The target is a bacterial DUF1788 domain-containing protein, and the starting design is a helical minibinder of 91 residues. All structures here are computed, and every effect on binding is a prediction drawn from them, not a measurement.

Target sequence: MSRPDINPRARDLTWTLKALEQDLIDENGPRISTMRNYRFAIAVYDPAEEFDLRKGLSALSGRLTREGWVVHTISLHRVLLERLRRDLGEKNIERIIAREKRLAARPGGVERAASYLNEKITLLVEGPDGIAADVAGEIDTLIEENAERADRIVVFIARTGALYPFMRTSALLKHIDGRTHNLPVVLFYPGSRDGERGLSFMKVLPAFGDYRPQIYTPDSLKI

Starting design: MLIKYLALLAIDILFDLIDEESNDDDDPIDELYQLYEELQYYVYKLAESDDDDAEEDKEKIKEAAEKLREIVKKYYPEYKDELKEILELFE

In silico complex, binder last:
Amino acid sequence: MSRPDINPRARDLTWTLKALEQDLIDENGPRISTMRNYRFAIAVYDPAEEFDLRKGLSALSGRLTREGWVVHTISLHRVLLERLRRDLGEKNIERIIAREKRLAARPGGVERAASYLNEKITLLVEGPDGIAADVAGEIDTLIEENAERADRIVVFIARTGALYPFMRTSALLKHIDGRTHNLPVVLFYPGSRDGERGLSFMKVLPAFGDYRPQIYTPDSLKI
Amino acid sequence: MLIKYLALLAIDILFDLIDEESNDDDDPIDELYQLYEELQYYVYKLAESDDDDAEEDKEKIKEAAEKLREIVKKYYPEYKDELKEILELFE
């Protein structure tokens, strides 16, 4: 009959962030994953609630900081843009844009233009020296700047949707493995969970499963 | 499609600024986010579309962009020219 004034998915997001907070502030240290001394978790959320997540994450970060944590959020949309500017430069980016437009203007050219862009961008971002290295470098810097409080550092990785379609989240996870120095790290994953182990990025990619990280998924995003 | 992905990144940054500066009584902020999510959805859908569906996706992108432009022009006029430049990247 009538809908509640509260979006049901906003309640699911609130539950996810609360569960995450409780596990992070556990008396015995963060309880987000212990496999191979690996404190890495994935928090799944609906892409349609991206801006609600940003507000919730900001509030969570404020609460953790008041509790004495060093909280650092790595924003992948900025990491990607900075990498493109650094490695290509504006002049080369303009050339790539112009060539993509010419390819797309031909009959049947949209797919060729997309392939061209993926080849020009994916080589920069997907490998061990791409975005994963940029993320690892931010973590290295964070540790160096906060060495006296290393047991009170938490890292959030956000804006993961910005990687679509140039880089799969699974490639990021693969290449940062072993490079987080056992800090608690939470990656916010826009998508859905398919079965016990699979995740569908942006709800458009086929599900991919990896057992290692602990996954926080609200019931509405479980298939 | 690179230019459209770059435009989405630029809008995302612009909307962070608008959200930080908006007052509690700016009623259209939720509509602004909804239109951005619609724009983002159709840009991603266009990347997966075959030739038959691509024209519809482009039209939806244009419609969402025009609605965003109208809202920012009316409610956040100090950002209207910057948004206009970004939205031209979808054309």
């Amino acid at each position: 009959m009538s809908r509640p004034d509260i979006n049901p998915r906003a309640r699911d997001l609130t539950w996810t962030l609360k569960a995450l907070e409780q596990d992070l502030i556990d008396e015995n240290g963060p309880r987000i994953s212990t496999m191979r001394n690996y404190r890495f978790a994935i928090a799944v959320y609906d892409p349609a609630e991206e801006f609600d997540l940003r507000k919730g994450l900001s509030a969570l970060s404020g609460r953790l900081t008041r509790e004495g944590w060093v909280v650092h959020t790595i924003s992948l949309h900025r990491v990607l843009l900075e990498r493109l500017r650094r490695d290509l430069g504006e002049k080369n980016i303009e050339r790539i844009i112009a060539r993509e437009k010419r390819l797309a203007a031909r009959p049947g050219g949209v797919e060729r233009a997309a392939s061209y862009l993926n080849e020009k961008i994916t080589l920069l971002v997907e490998g061990p020296d791409g975005i994963a290295a940029d993320v690892a470098g931010e973590i290295d810097t964070l540790i160096e700047e906060n060495a006296e409080r290393a047991d009170r550092i938490v890292v959030f990785i956000a804006r993961t949707g910005a990687l679509y379609p140039f880089m799969r989240t699974s490639a990021l996870l693969k290449h940062i493995d072993g490079r987080t120095h056992n800090l608690p790290v939470v990656l916010f994953y826009p998508g859905s969970r398919d079965g016990e182990r699979g995740l569908s990025f942006m709800k458009v990619l086929p599900a991919f499963g990896d057992y290692r990280p602990q996954i926080y998924t609200p019931d509405s995003l479980k298939i | 499609m690179l230019i459209k992905y770059l435009a989405l990144l630029a809008i995302d940054i612009l909307f962070d600024l608008i959200d930080e500066e908006s007052n509690d009584d700016d009623d259209p902020i939720d509509e602004l986010y909804q239109l951005y999510e619609e724009l983002q959805y159709y840009v991603y859908k266009l990347a997966e579309s075959d030739d038959d569906d691509a024209e519809e996706d482009k039209e939806k992108i244009k419609e969402a962009a025009e609605k965003l432009r109208e809202i920012v022009k009316k409610y956040y006029p100090e950002y209207k020219d910057e948004l206009k430049e970004i939205l031209e990247l979808f054309e």

The binder rests on the target mainly through its first two helices. Early in helix 1, L2, I3, Y5, L6 and L9 lie against a nonpolar surface that includes the target's L80, I97, L117 and F166. Further along, D12 and D16 form salt bridges with a group of target arginines, R54, R78 and R159. On helix 2, Y33 and E37 meet the target's F51, while Y44 hydrogen-bonds to the backbone of the target's G161. Every swap below is made in the binder.

## Positions 2, 3, 12 and 44

Q: Does a candidate with L to Y at position 2, I to V at 3, D to N at 12 and Y to F at 44 show enhanced predicted affinity over the starting design?

A: No, it is diminished, and the swaps are dropped. The candidate has no reliable placement on the target, so only the old contacts can guide us. L2 sits among the target's I96, I97, L117, I121 and F166, where a tyrosine hydroxyl may lack a partner, and valine offers I97 less surface than I3 does. N12 lacks the charge that pairs with the target's R54 and R159, and F44 has no hydroxyl to offer G161. Any of these could contribute.

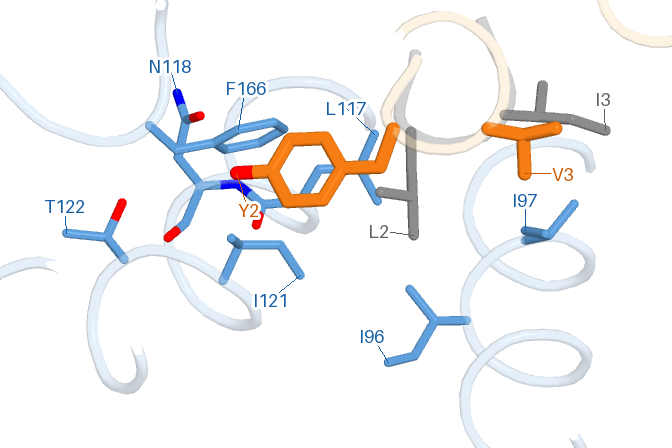
L to Y at 2 and I to V at 3, laid onto the earlier pose near the target's I97, L117 and F166, with old side chains gray, new ones orange and target residues blue. The close-ups each come from a single predicted structure, whose polar contacts are dashed; the text follows the consensus of the predictions, so the two can differ.

## Positions 37 and 48

Q: If the binder carried E to Y at position 37 and E to P at 48, would its predicted binding get stronger?

A: Yes, it would, and this becomes the best design so far. On helix 2, E37 lies against the target's A48 and F51, whereas Y37 covers P47, A48 and M202. An aromatic ring plausibly suits these nonpolar neighbors better than a carboxylate. In the following loop, P48 gives up a hydrogen bond to the target's Y164 and only grazes it. Tyrosine is the likelier source of the gain, though the pair is not separated.

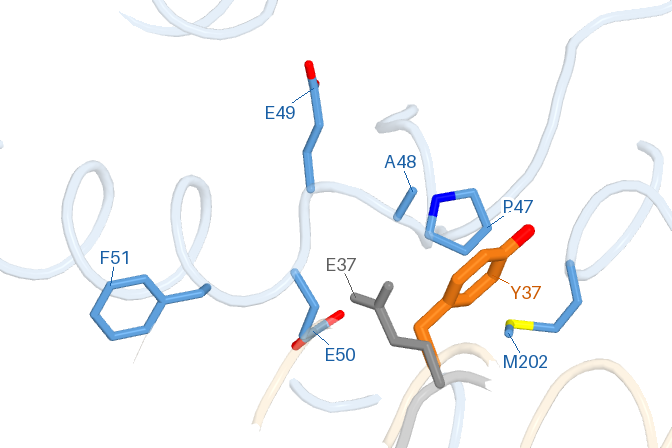
E to Y at 37, beside the target's P47, A48, F51 and M202.

## Positions 5, 6, 30 and 47

Q: Can I order Y to F at position 5, L to S at 6, D to E at 30 and A to I at 47 and expect to keep binding?

A: No, predicted binding drops sharply, so none is kept. The model cannot place this candidate with confidence. Beforehand, Y5 rests on the target's Y164, P165 and F166, L6 on I97 and D30 on F51, while A47 just brushes Y164. Small, polar serine looks the poorest match, since it strips nonpolar surface from helix 1, but four simultaneous swaps leave the cause open.

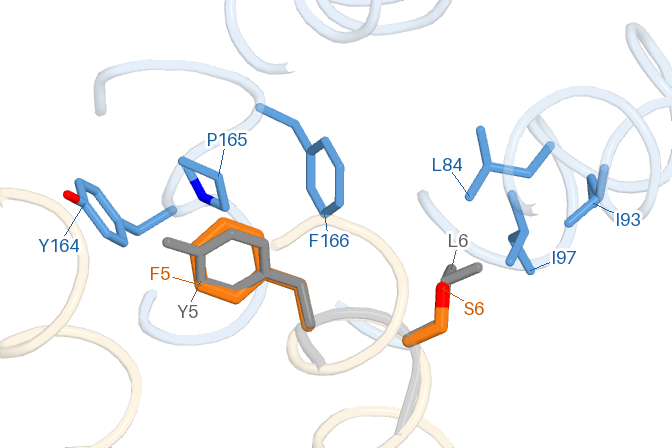
Y to F at 5 and L to S at 6, laid onto the earlier pose near the target's I97, Y164, P165 and F166.

## Positions 11 and 37

Q: Can a candidate with I to L at position 11 and Y to E at 37 out-bind the best design so far?

A: No, it is predicted to fall short and is set aside. Its pose is uncertain. I11 has no lasting contact with the target, so suspicion falls on losing the ring that covers the target's P47, A48 and M202. An effect of L11 on the binder's own fold cannot be excluded.

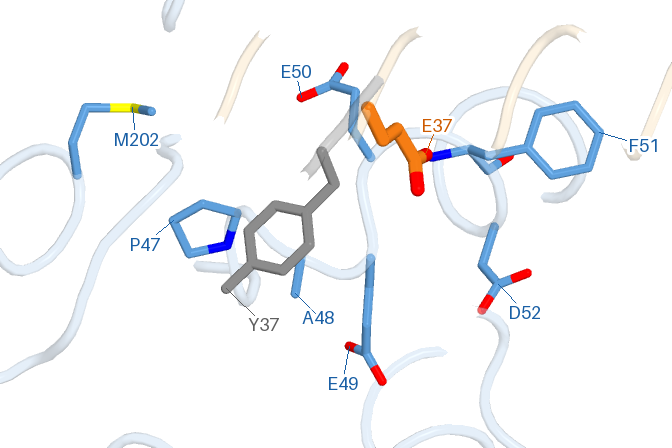
Y to E at 37, near the target's P47, A48, E50 and M202.

## Positions 2 and 5

Q: Should the pairing of L to M at position 2 and Y to L at 5 be avoided?

A: Yes, predicted binding drops, and the best design so far stands. No dependable pose emerges. Both new side chains are hydrophobic, so that property alone seems insufficient. Leucine lacks the flat face that Y5 lays on the target's Y164, P165 and F166, and flexible methionine may settle less well than L2 among I96, I97 and L117.

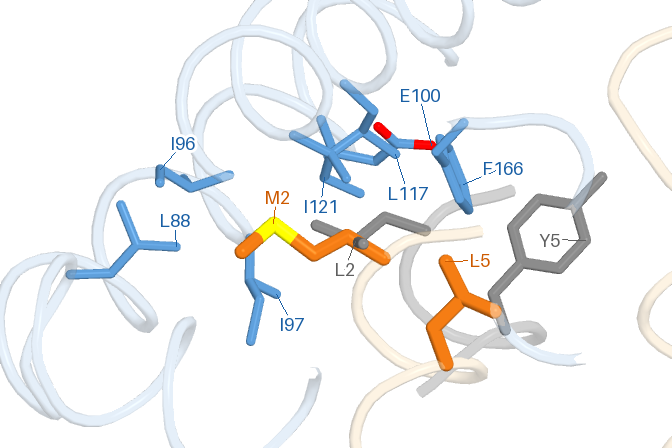
L to M at 2 and Y to L at 5, with the target's I96, I97, L117 and F166.

## Positions 2 and 5 again

Q: What does L to V at position 2, together with Y to L at 5, do to binding?

A: It impairs predicted binding and is discarded, again without a trustworthy pose. Valine is shorter than leucine and may not reach as far toward the target's L117 and F166. This candidate shares L5 with the previous one, which suggests that the ring at 5 matters, although position 2 changes both times.

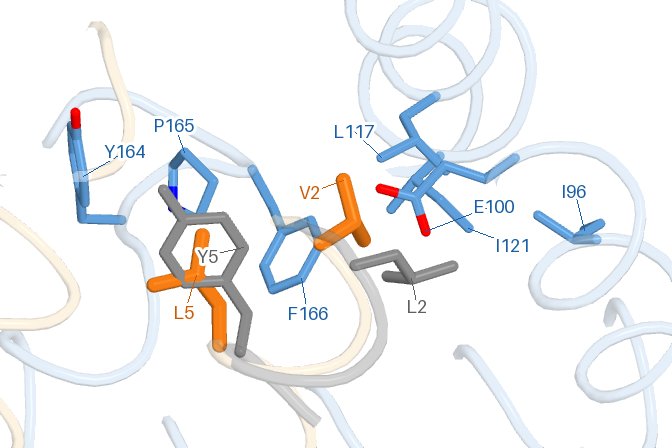
L to V at 2 and Y to L at 5, laid onto the earlier pose near the target's L117, Y164, P165 and F166.

## Positions 6 and 16

Q: Does a candidate with L to F at position 6 and D to F at 16 show enhanced affinity over the best design so far?

A: Yes, predicted affinity is enhanced, and both swaps carry forward. L6 touches only the target's I97, but F6 reaches L81, R85 and I93. The binder shifts, bringing its M1 onto the target's L117, P165 and F166 while L2 loses some packing. F16 makes no stable contact and forfeits salt bridges to the target's R54 and R159 and a hydrogen bond to H77. The broader packing at 6 probably outweighs that loss.

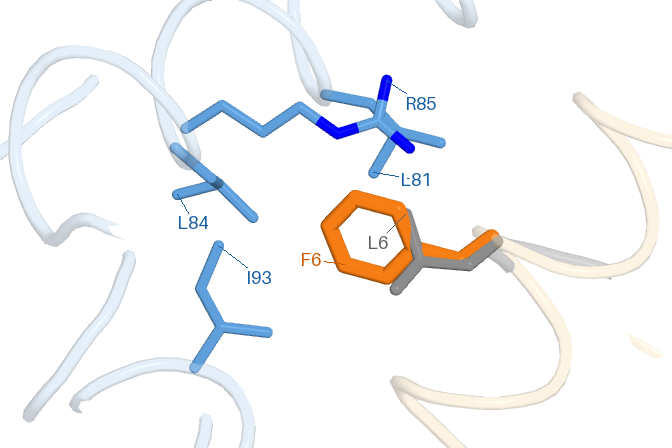
L to F at 6, with the old binder laid onto the new pose beside the target's L81, L84, R85 and I93.

## Positions 6 and 45

Q: If the binder carried F to I at position 6 and K to L at 45, would its binding get stronger?

A: No, it is predicted to weaken greatly, and neither swap stays. The model finds no convincing placement. K45 only skims the target's Y164 and V204, so position 6 is the stronger suspect. Shorter, branched isoleucine may be unable to span the target's L81, R85 and I93 as the ring does.

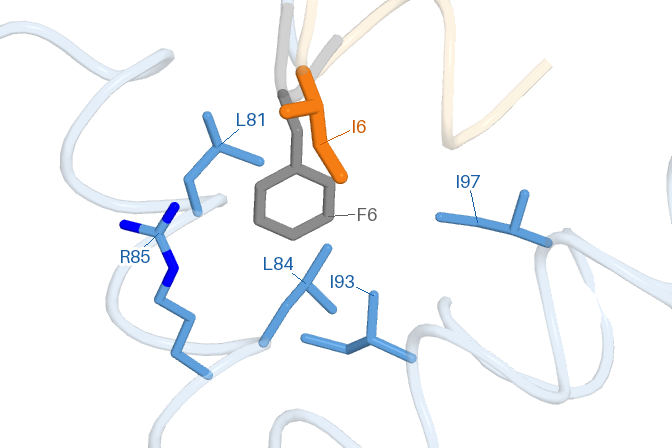
F to I at 6, near the target's L81, R85, I93 and I97.

## Positions 12 and 16

Q: Can I order D to E at position 12 and F to D at 16 and expect to keep binding?

A: Yes, predicted binding improves, making this the best design so far. D12 pairs only with the target's R159, while the longer E12 bridges both R54 and R159. Restoring D16 turns an idle position into another salt bridge with R54. The binder's Y36 loses its packing on R159, but acids appear well suited to this positively charged patch. Either swap, or both, may account for the gain.

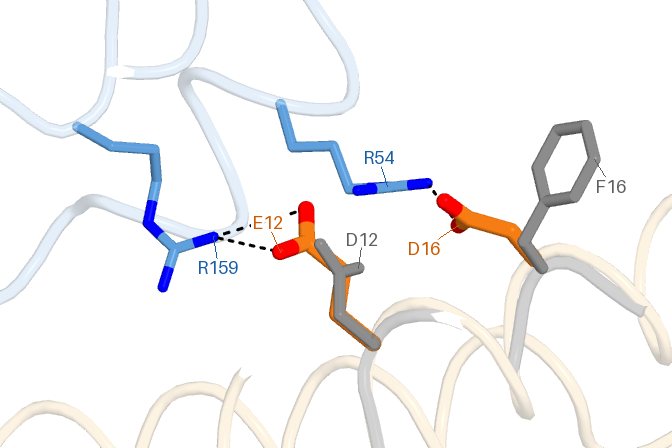
D to E at 12 and F to D at 16, with the target's R54 and R159.

## Positions 44 and 45

Q: Can a candidate with Y to L at position 44 and K to Y at 45 out-bind the best design so far?

A: No, it is predicted to fall far short and is not kept. Y44 now hydrogen-bonds to the target's H77 and packs against H77, G161 and A162. Leucine cannot make that bond and hardly reaches the surface. Y45 finds the target's P47, where K45 has no regular partner, but helix 1 loses packing on H77 and the bridge from E12 to R54. The new contacts apparently cannot make up for these losses.

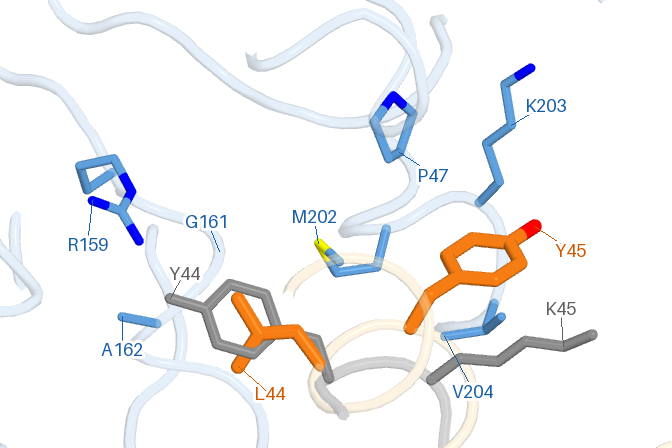
Y to L at 44 and K to Y at 45, near the target's P47, G161 and A162.

## Positions 12 and 33

Q: Should the pairing of E to D at position 12 and Y to R at 33 be avoided?

A: Yes, predicted binding drops steeply, and both are rejected. D12 keeps the salt bridges to the target's R54 and R159, which points toward position 33. There, tyrosine packs on the target's F51 and R54 and hydrogen-bonds to R54. Arginine retains only F51 and brings a positive charge close to the target's K55. Repulsion and the lost R54 contacts are plausible causes, and the whole binder also shifts.

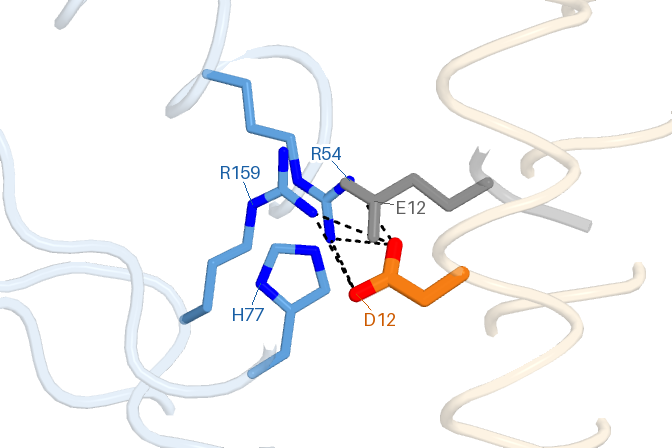
E to D at 12, with the target's R54, H77 and R159.

## Positions 2 and 10

Q: What do L to F at position 2 and A to M at 10 do to binding?

A: They enhance predicted binding, and both join the best design so far. F2 keeps leucine's contacts with the target's I97, L117 and I121 and its backbone hydrogen bond to E100, and adds I93, I96 and F166. M10 reaches the target's L81, where alanine makes no lasting contact. The pose adjusts, with the binder's Y5 leaving H77 for Y164. Both swaps seem to fill out the nonpolar interface.

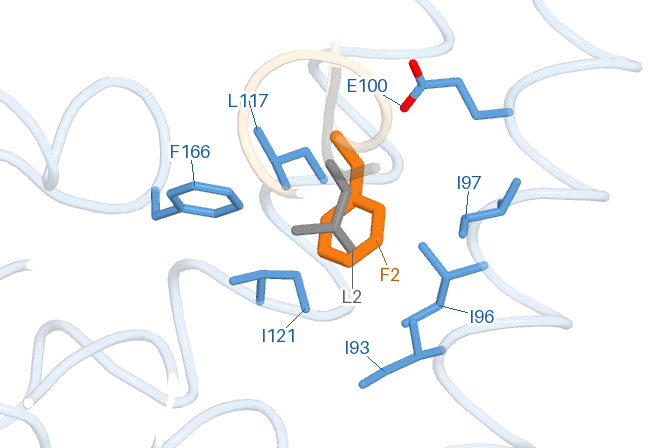
L to F at 2, among the target's I93, I96, I97, L117, I121 and F166.

## Positions 19 and 37

Q: Does a candidate with D to W at position 19 and Y to N at 37 show enhanced affinity over the best design so far?

A: No, predicted affinity is diminished, so D19 and Y37 remain. By now Y37 lies across the target's E50, F51, R54 and R159, and the smaller asparagine only grazes that area. W19 trades a salt bridge with the target's R54 for packing on F51 and R54, while the binder's E12 and D16 pick up bridges to R54. As with glutamate at 37, losing the ring is a likely cost.

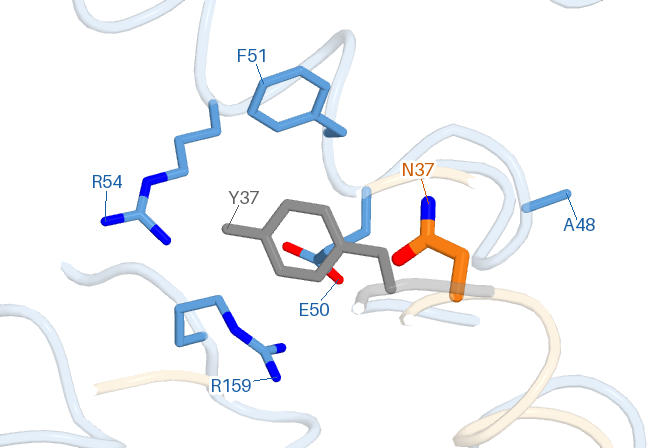
Y to N at 37, near the target's E50, F51, R54 and R159.

## Positions 3 and 47

Q: If the binder carried I to E at position 3 and A to L at 47, would its binding get stronger?

A: No, predicted binding would stay about the same, and the swaps are not adopted. I3 packs on the target's I97, E100 and K101. E3 keeps I97 and forms a salt bridge with K101, perhaps offsetting the lost packing and backbone hydrogen bond to E100. A47 scarcely meets the target's Y164, and L47 finds no steady partner.

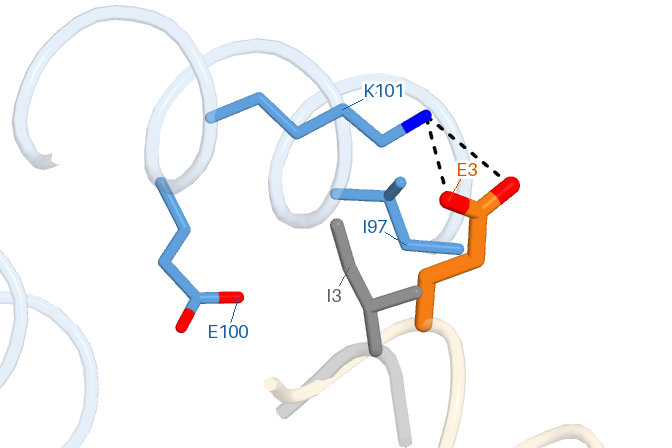
I to E at 3, with the target's I97, E100 and K101.

## Positions 13, 36, 40 and 57

Q: Can I order I to T at position 13, Y to V at 36, Q to E at 40 and D to Y at 57 and expect to keep binding?

A: Yes, predicted binding improves, and all four are kept. E40 turns a hydrogen bond with the target's R159 into a salt bridge, though it also sits near the negatively charged E50. T13 keeps the target's L81 but lets go of H77 and R78. V36 loses a faint touch on R159, and position 57, on helix 3, has no steady contact before or after. The new bridge may help, as may fresh packing by the binder's F2 and F6, but the contacts do not single out a cause.

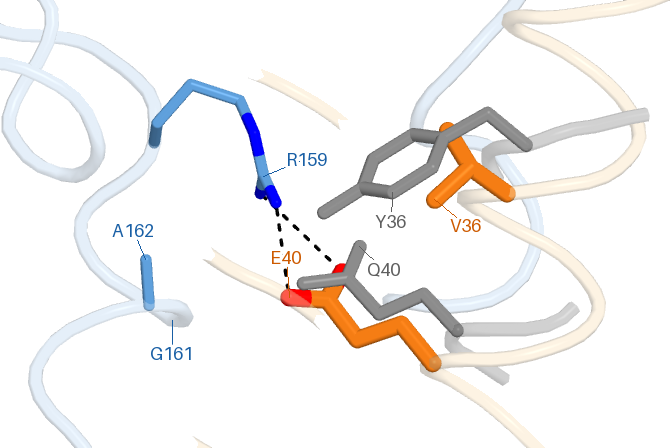
Q to E at 40 and Y to V at 36, near the target's R159, G161 and A162.

## The overall best design

That last candidate is the best overall. It has a confidently modeled interface and is predicted to bind far better than the starting design.

Final design: MFIKYFALLMIETLFDLIDEESNDDDDPIDELYQLVYELEYYVYKLAPSDDDDAEEYKEKIKEAAEKLREIVKKYYPEYKDELKEILELFE

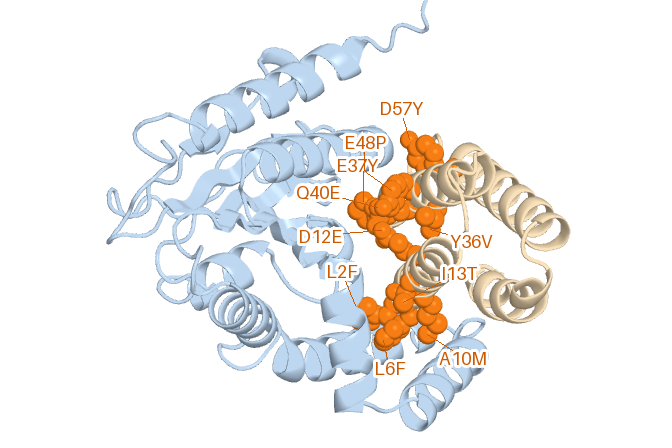
The whole final complex, with the target pale blue, the binder pale orange and side chains that differ from the start as orange spheres.

## What this target wants

The predictions favor large nonpolar side chains early in helix 1. In the final model, F2 packs on the target's A114, L117, N118 and P165, F6 on L84, I121 and F166, and Y5 on Y164, P165 and F166. The binder's L9 and M10 extend this surface to the target's L81.

They also favor acids facing the target's arginines: E12 and E40 for R159, D16 and E20 for R78, and D19 for R54. On helix 2, they favor tyrosines at 33 and 37 over the target's F51 and R54, and at 44 beside G161 and Y164. Positions 3 and 47 appear more tolerant.

Since swaps come in groups, the cautions are inferences. The predictions argue against smaller side chains at 2, 5 and 6, against removing the tyrosines at 33, 37 and 44, and against placing a positive charge near the target's K55.